A surface that mixes charged side chains with small nonpolar patches poses a chemical problem: a binder has to cover the patches without stranding the charges away from water or a partner. The site considered here is such a surface, on a YdhG-like domain-containing protein from Bacillota, and the binder is a nanobody. Every structure and outcome below is a prediction, with no experimental measurement behind it.

Target sequence: MKEKITYSSIDEYIAACTPEVQDVLQTLRKVIQESAPDAKEKISYQMPTFELHGNLVHFAAFKKHIGFYPAPSGIEAFQEEVKEYHKSKGTLQFPLDKPLPYDLISRIVKYRVASNIEKAEAKSKKKS

Starting nanobody: QVQLVESGGGMVQPGGSLRLSCAASGFTLSDHAMSWVRRAPGKGPEWVSTINRKKDRTSYADSVKGRFTISRDNAKNTLYLQMNSLKPEDTALYYCARIVLDDEGIYYAHWGQGTQVTVSS

This is the structural model for those sequences.
């Protein structure tokens, strides 16, 4: 029997995982927080989400990997560097049996921050 | 054959206490991360608390922190949930379960029948 659980926060999502996965997710969360210090945490689509002028990135735990969702533009901007992780549209898969590529993740998140800010500023200028 | 049997539920007034038990058979409880999960009427399962394979790591949902305590007795192969300062919103069917990660993500397996907790005046 499989049932998904309701979580109210990234804290709850991570706390509900096994200890080994908790450690990986807390490190990933910290890297994202440091790369996007103005982003807010939430749960969207039943998974950890960061938002800054809209959705920024999502992540989730699976049996053998962490799923990371930086929007298609985040993947396209880093296409050659994420090639080994890009297993499906809009998604990067980071194997749990290897260290996650935190420097690459940080650069992708910073790119997404800049992109979201630019879009938000463009919308403000059009309204004025 | 894996079995989990929850017990210790009942009707209590707000502010009351209950201790739930979860007797495990067919596996060694201390080899797994174990959780309490609750299902309020008309709702899906809500995570309450987790205890890791080592007793030194426990975690709780924000709504129960400071009021509930998860523990286990490895010699009795039994998991516990001490519930204090109970509120009407704690009314639910309570289950213990093992955490599983698979190709579809995080989920819970090996449910017992659950034990009903009702908090009302």
């Amino acid at each position: 029997m499989k049932e998904k659980i309701t979580y109210s926060s990234i804290d709850e999502y991570i706390a509900a995982c096994t200890p080994e996965v908790q450690d990986v997710l807390q490190t990933l969360r910290k890297v994202i927080q440091e790369s996007a210090p103005d982003a807010k945490e939430k749960i969207s689509y039943q998974m950890p989400t960061f938002e800054l002028h809209g959705n920024l990135v999502h992540f989730a735990a699976f049996k053998k990997h962490i799923g990371f969702y930086p929007a298609p533009s985040g993947i396209e901007a880093f296409q050659e560097e994420v090639k080994e992780y890009h297993k499906s549209k809009g998604t990067l898969q980071f194997p749990l049996d290897k260290p996650l590529p935190y420097d690459l993740i940080s650069r992708i998140v910073k790119y997404r921050v800049a992109s979201n800010i630019e879009k938000a500023e463009a919308k403000s200028k059009k309204k004025s | 054959q894996v079995q989990l049997v929850e017990s210790g539920g009942g009707m209590v007034q707000p502010g009351g206490s209950l201790r739930l038990s979860c007797a495990a058979s067919g596996f060694t409880l201390s080899d797994h991360a174990m959780s309490w999960v609750r299902r309020a009427p008309g709702k899906g399962p809500e995570w309450v608390s987790t205890i890791n394979r080592k007793k030194d790591r426990t975690s709780y949902a924000d709504s129960v922190k400071g009021r509930f305590t998860i523990s286990r007795d490895n010699a009795k192969n039994t998991l516990y949930l001490q519930m204090n300062s109970l509120k009407p919103e704690d009314t639910a069917l309570y289950y213990c379960a093992r955490i599983v990660l698979d190709d579809e993500g995080i989920y819970y397996a090996h449910w017992g029948q659950g034990t009903q907790v009702t908090v009302s005046s």

Residues are numbered sequentially along each chain, not by an antibody scheme. At the start, the binder's framework lies against target E3, I5, E12 and A15, CDR2 meets target P19, Q22 and D23, and CDR3 reaches target K2, Y13 and F62. All substitutions are in the binder, and each design is compared with the working design, the best so far.

It is through D103A that the binder is first modified, and its predicted affinity falls. D103, in CDR3, only grazes target F62 and K63, yet with alanine the binder cannot be placed reliably. Such faint contacts do not explain the loss, and the aspartate stays.

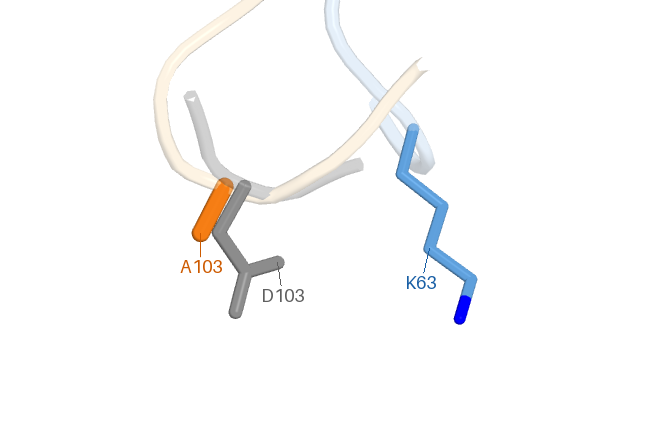
D103A beside target K63, with the old side chain in gray, the new one in orange and the target in blue. Each close-up shows one of several predicted models, with close polar atoms joined by dashes; the text goes by what most predictions agree on, which may be fewer bonds.

Computed for Y107F: weaker binding to the target. Y107, also in CDR3, rests against target K2, whereas the phenylalanine design has no dependable pose. Only a hydroxyl is removed, and the contacts do not show why that matters. The starting design stands.

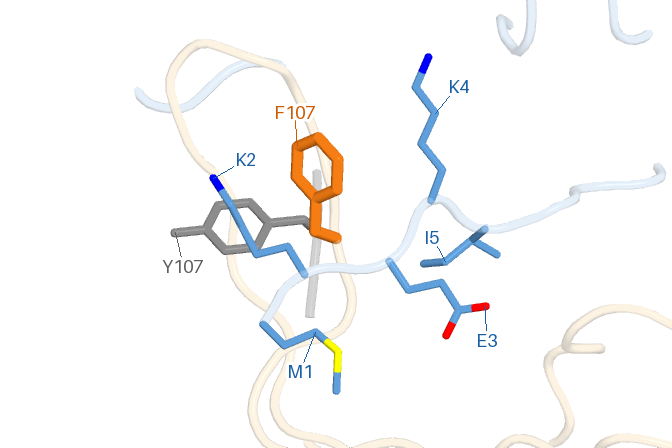
Y107F with target residues M1 through I5.

Following R53G, L101R and I106L, the target is expected to be bound better than by the working design. In CDR2, R53 has no stable partner, and glycine just brushes target P19. In CDR3, position 101 trades packing on target F62 for a hydrogen bond to the backbone of A61, while position 106 moves from target Y13 and C17 to A16. The whole binder shifts, and its N52 leaves target P19 for the backbone of A15. No single substitution can take the credit, and all three are carried forward.

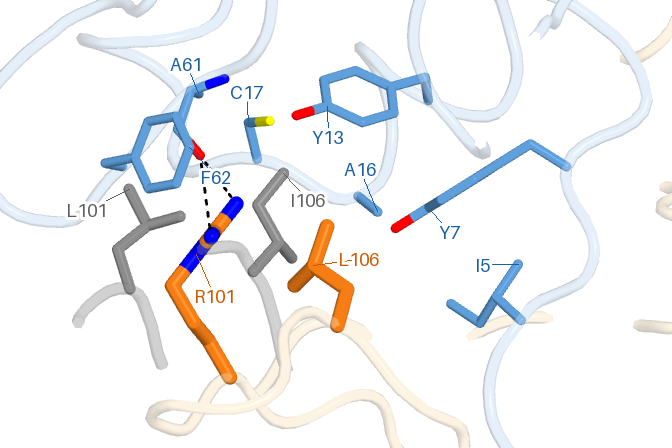
I106L and L101R among target Y13, A16, C17, A61 and F62.

With G53P, E104G and Y107G together, predicted affinity falls steeply. G53 and E104 have only glancing contacts with target P19 and K4, respectively, while Y107 lies along target K2, E3 and K4. The new design has no trustworthy pose. Stiffening CDR2 while loosening CDR3 may disturb the loops, but the effects cannot be separated, and the set is dropped.

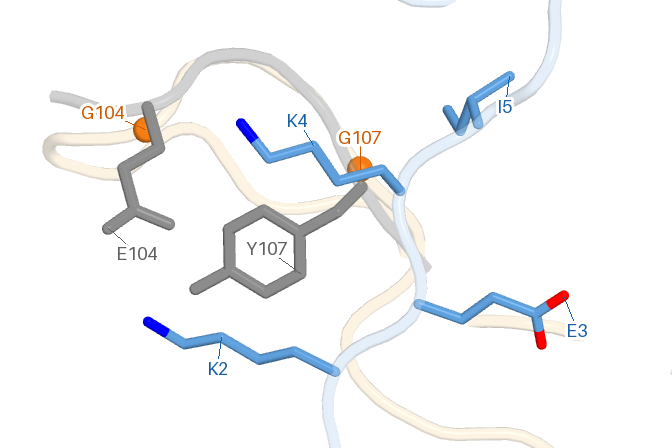
Y107G and E104G laid onto the earlier design's pose, near target K2 through I5.

Computed for N52T: tighter binding. The CDR2 asparagine hydrogen-bonds to the backbone of target A15 and C17, whereas threonine sits against target P19. Binder K55 also settles on P19 and forms a salt bridge with target E20. A shorter side chain plausibly lets the loop fit around the proline ring, repaying the lost hydrogen bonds. T52 joins the working design.

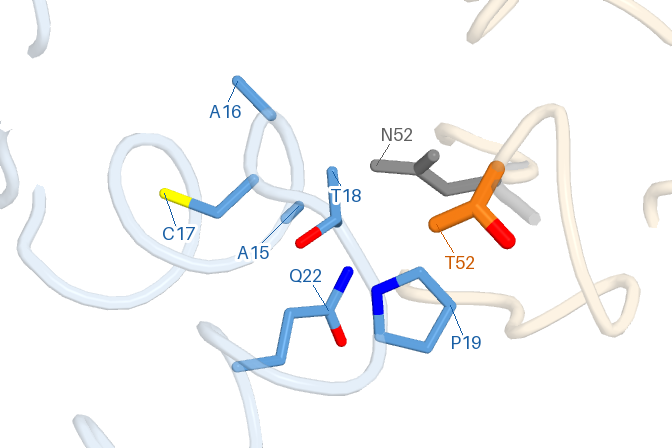
N52T with target A15 through P19 and Q22.

Following K55I, L106Y and Y108N, the target is predicted to be bound less well. I55 keeps the contact with target P19 but cannot pair with E20. Position 106 gives up a backbone hydrogen bond with target I5 to lie against K4 and Q46. Position 108 loses target I5 and a hydrogen bond to E12, moving to K2, E3 and K4 and bonding to the K4 backbone. Losing both glutamate partners may be the cost, though no substitution is isolated. None is kept.

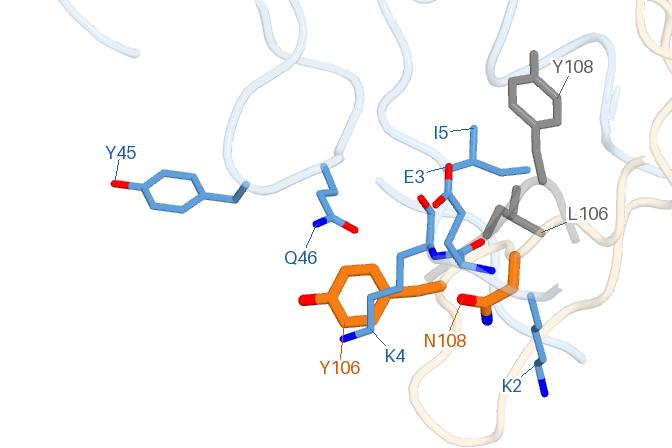
Y108N and L106Y near target K2 through I5 and Q46, with the old binder laid onto the new pose.

The binder is next modified through Y107G alone, and its modelled affinity holds about steady. Ring contacts with target K2, E3 and K4 give way to a backbone hydrogen bond with I5. Binder R101 gains hydrogen bonds to target Y7, Y13 and A61, while binder I99 loses target A16 and binder Y108 loses I5 and E12. Gains and losses appear to cancel, so this glycine need not be what harmed the earlier triple substitution. The working design retains Y107.

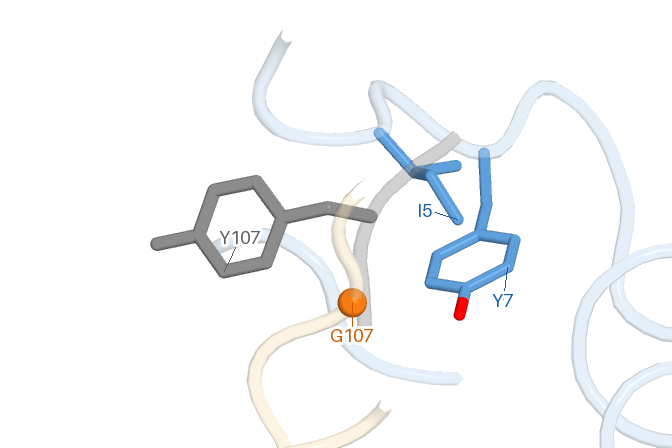
Y107G near target I5 and Y7, with the old binder laid onto the new pose.

Computed for T50P, E104D and Y107K: much weaker binding. Beforehand, T50 of CDR2 covers target A15, E104 skims target K4, and Y107 lies on target K2 through K4. Afterward, no convincing pose emerges. Proline lacks a backbone NH and could distort the start of CDR2, but any of the three may be responsible. All are discarded.

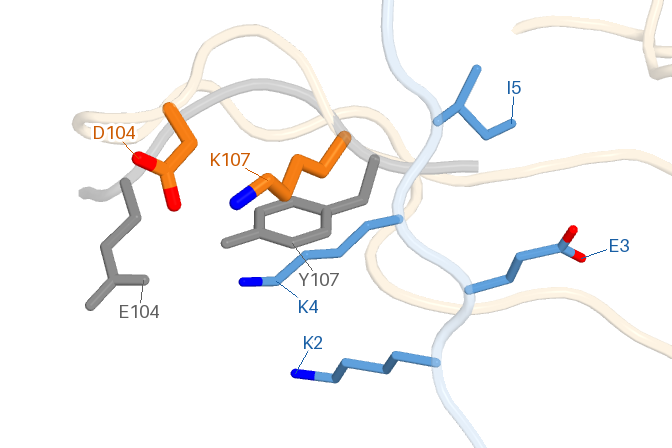
Y107K and E104D with target K2 through I5.

Following T52N, K54N and K55R, all in CDR2, the target is expected to be held less tightly. N52 leaves target P19 to bond with the backbone of A15, A16 and C17. Position 54 loses its light touch on P19, and R55 keeps neither the lysine's P19 contact nor its salt bridge with target E20. This roughly mirrors N52T and suggests that added hydrogen bonds need not improve an interface. The working design is unchanged.

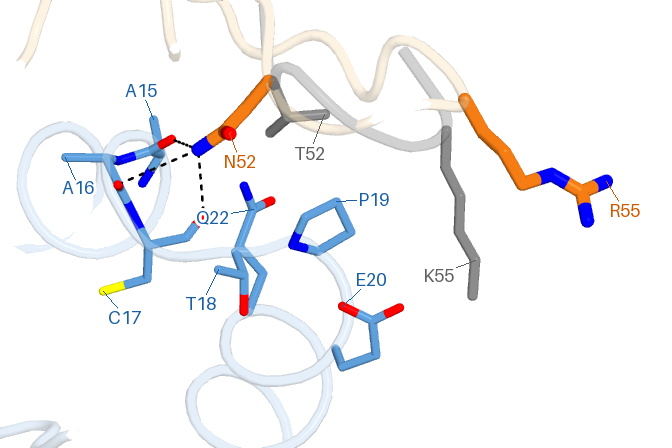
T52N and K55R along target A15 through E20.

With R57V, predicted affinity falls. Both side chains reach target P19 from CDR2, but only arginine has the length and charge to pair with target D23. Losing that salt bridge is the likely cost, which a new contact between binder L106 and target Y13 does not offset. R57 stays.

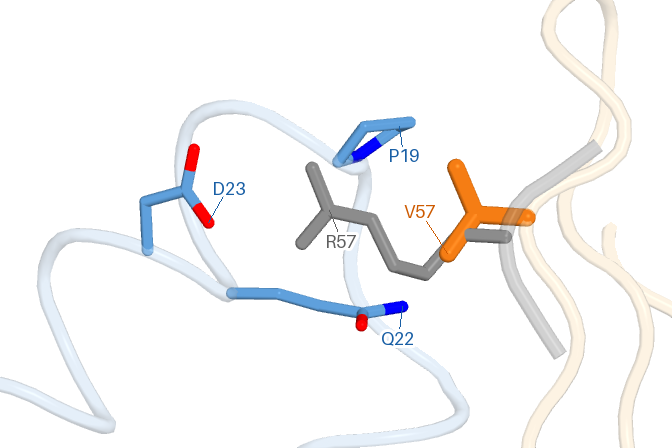
R57V with target P19, Q22 and D23.

Computed for Y107R: tighter binding to the target. Position 107 leaves target K2, E3 and K4, and its backbone hydrogen-bonds to target Y7. The pose shifts, bringing binder A33, V37 and R101 onto target A16, I5 and A61, respectively, while binder W47 loses target D11 and binder S59 loses its packing on A15. The arginine shows no salt bridge, so the benefit may lie in how the whole binder is seated. R107 enters the working design.

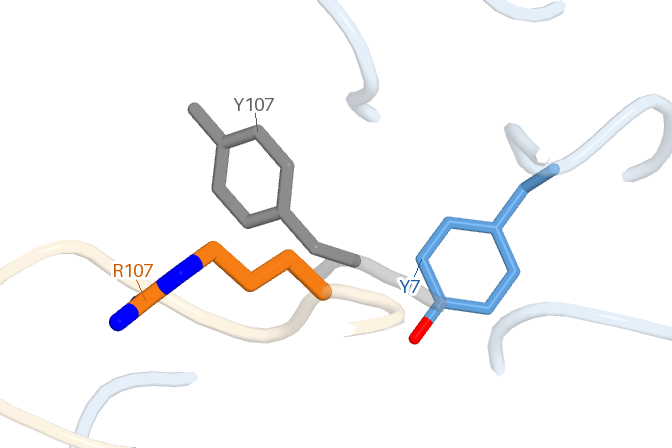
Y107R beside target Y7, with the old binder laid onto the new pose.

Following T52S, the target is predicted to be bound about as well as before. Serine meets target P19 as threonine does, suggesting that compactness matters more here than threonine's methyl group. T52 is retained.

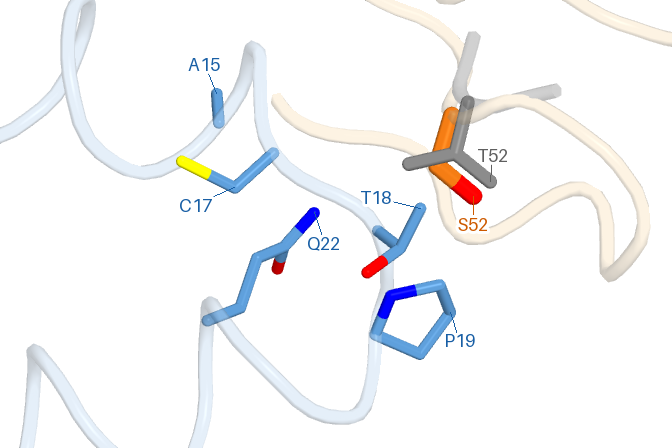
T52S with target A15, C17, P19 and Q22.

It is through R101D that the binder is modified next, and its computed affinity is little changed. Arginine lies against target A61 and F62 and bonds to the backbone of F62 and K63, whereas aspartate scarcely reaches K63. Binder D102 loses its backbone bond with K63, and binder L106 swaps packing on target Y7 for a hydrogen bond. Since even charge reversal is tolerated, the arginine's contacts seem to bring little net benefit. The working design stays as it is.

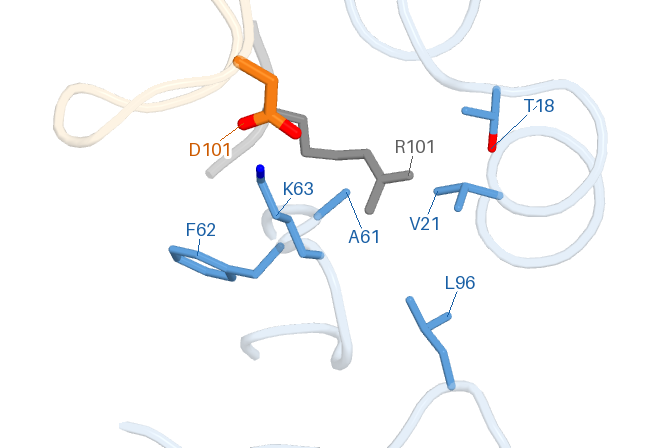
R101D near target A61, F62 and K63.

Computed for S59Y: weaker binding. The CDR2 serine hardly meets target A15, while tyrosine covers A15 and Q22 and hydrogen-bonds to Q22. However, binder T52 loses target P19, and binder R57 loses its salt bridge with target D23. The bulky ring apparently makes its contacts at its neighbors' expense, and S59 stays.

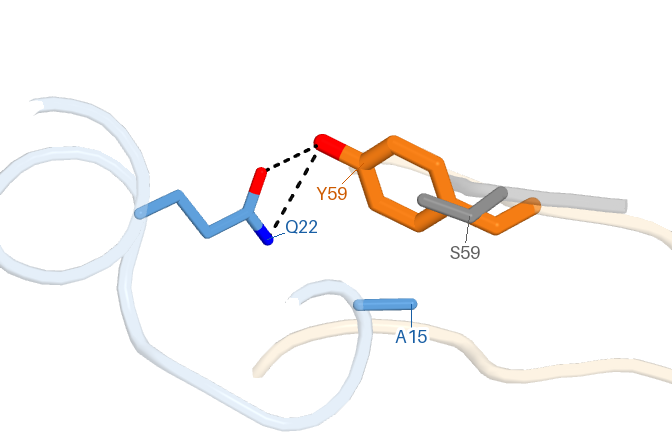
S59Y with target A15 and Q22.

Following R101L, the target is expected to be bound better than by the working design. Leucine rests on target F62 and K63 without arginine's hydrogen bonds to their backbone, and binder D102 also loses its bond with K63. A nonpolar side chain may cover this patch without the cost of stripping water from a charge. The substitution is kept and restores the starting residue, a reminder that a favorable group of changes can include one worth undoing later.

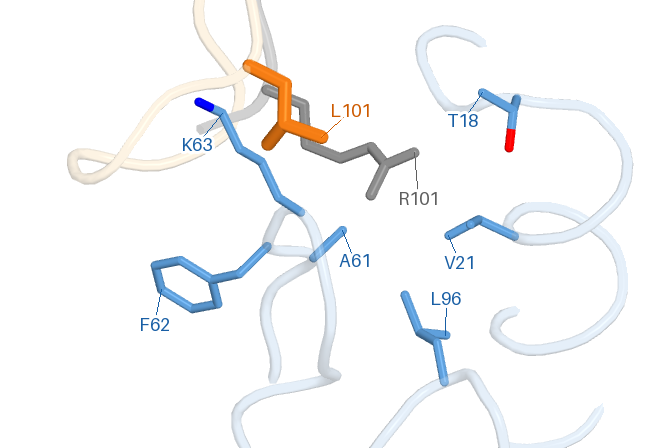
R101L near target V21, A61, F62, K63 and L96.

With R107S, predicted affinity drops sharply. The backbone hydrogen bond to target Y7 gives way to contact with K2, and the binder moves. Its S59, L101 and D102 gain contacts with target A15, A61 and K2, respectively, but its A33 and L106 come off A16 and its T50 comes off A15. Serine has the same backbone atoms as arginine, so the side chain probably acts by influencing the pose. R107 stays.

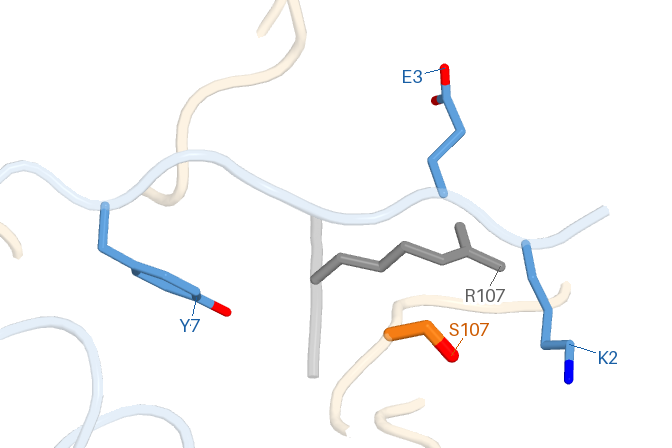
R107S with target K2, E3 and Y7.

The best design overall carries N52T, R53G, I106L and Y107R. It has a confidently modelled interface and is predicted to bind far better than the starting nanobody.

Final sequence: QVQLVESGGGMVQPGGSLRLSCAASGFTLSDHAMSWVRRAPGKGPEWVSTITGKKDRTSYADSVKGRFTISRDNAKNTLYLQMNSLKPEDTALYYCARIVLDDEGLRYAHWGQGTQVTVSS

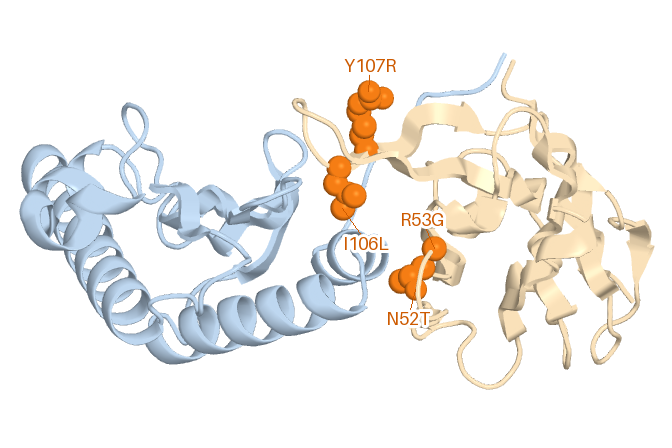
The final complex, with the target in pale blue, the binder in pale orange and the side chains that differ from the start as orange spheres.

The predictions favor a binder that covers the target's nonpolar patches and pairs with the acids around them. Binder A33, I99 and L106 gather on target A16, with L106 also reaching target Y7 and Y13. Binder W47 and T50 cover target A15, and binder V37, Y95, Y108 and W111 surround target I5. Basic side chains at binder 39, 55 and 57 pair with target E3, E20 and D23, and binder Y108 hydrogen-bonds to target E12.

Among the binder residues tried, the predictions prefer a compact threonine or serine at 52 against target P19, leucine at 101 against target F62, and arginine at 107, where the effect seems to be on the overall pose. They disfavor a bulky ring at 59, valine in place of R57, alanine at 103, and serine or phenylalanine at 107. The combinations that put proline into CDR2 also fare badly, although proline is never tested alone. Throughout, a new contact has to be weighed against the contacts it displaces.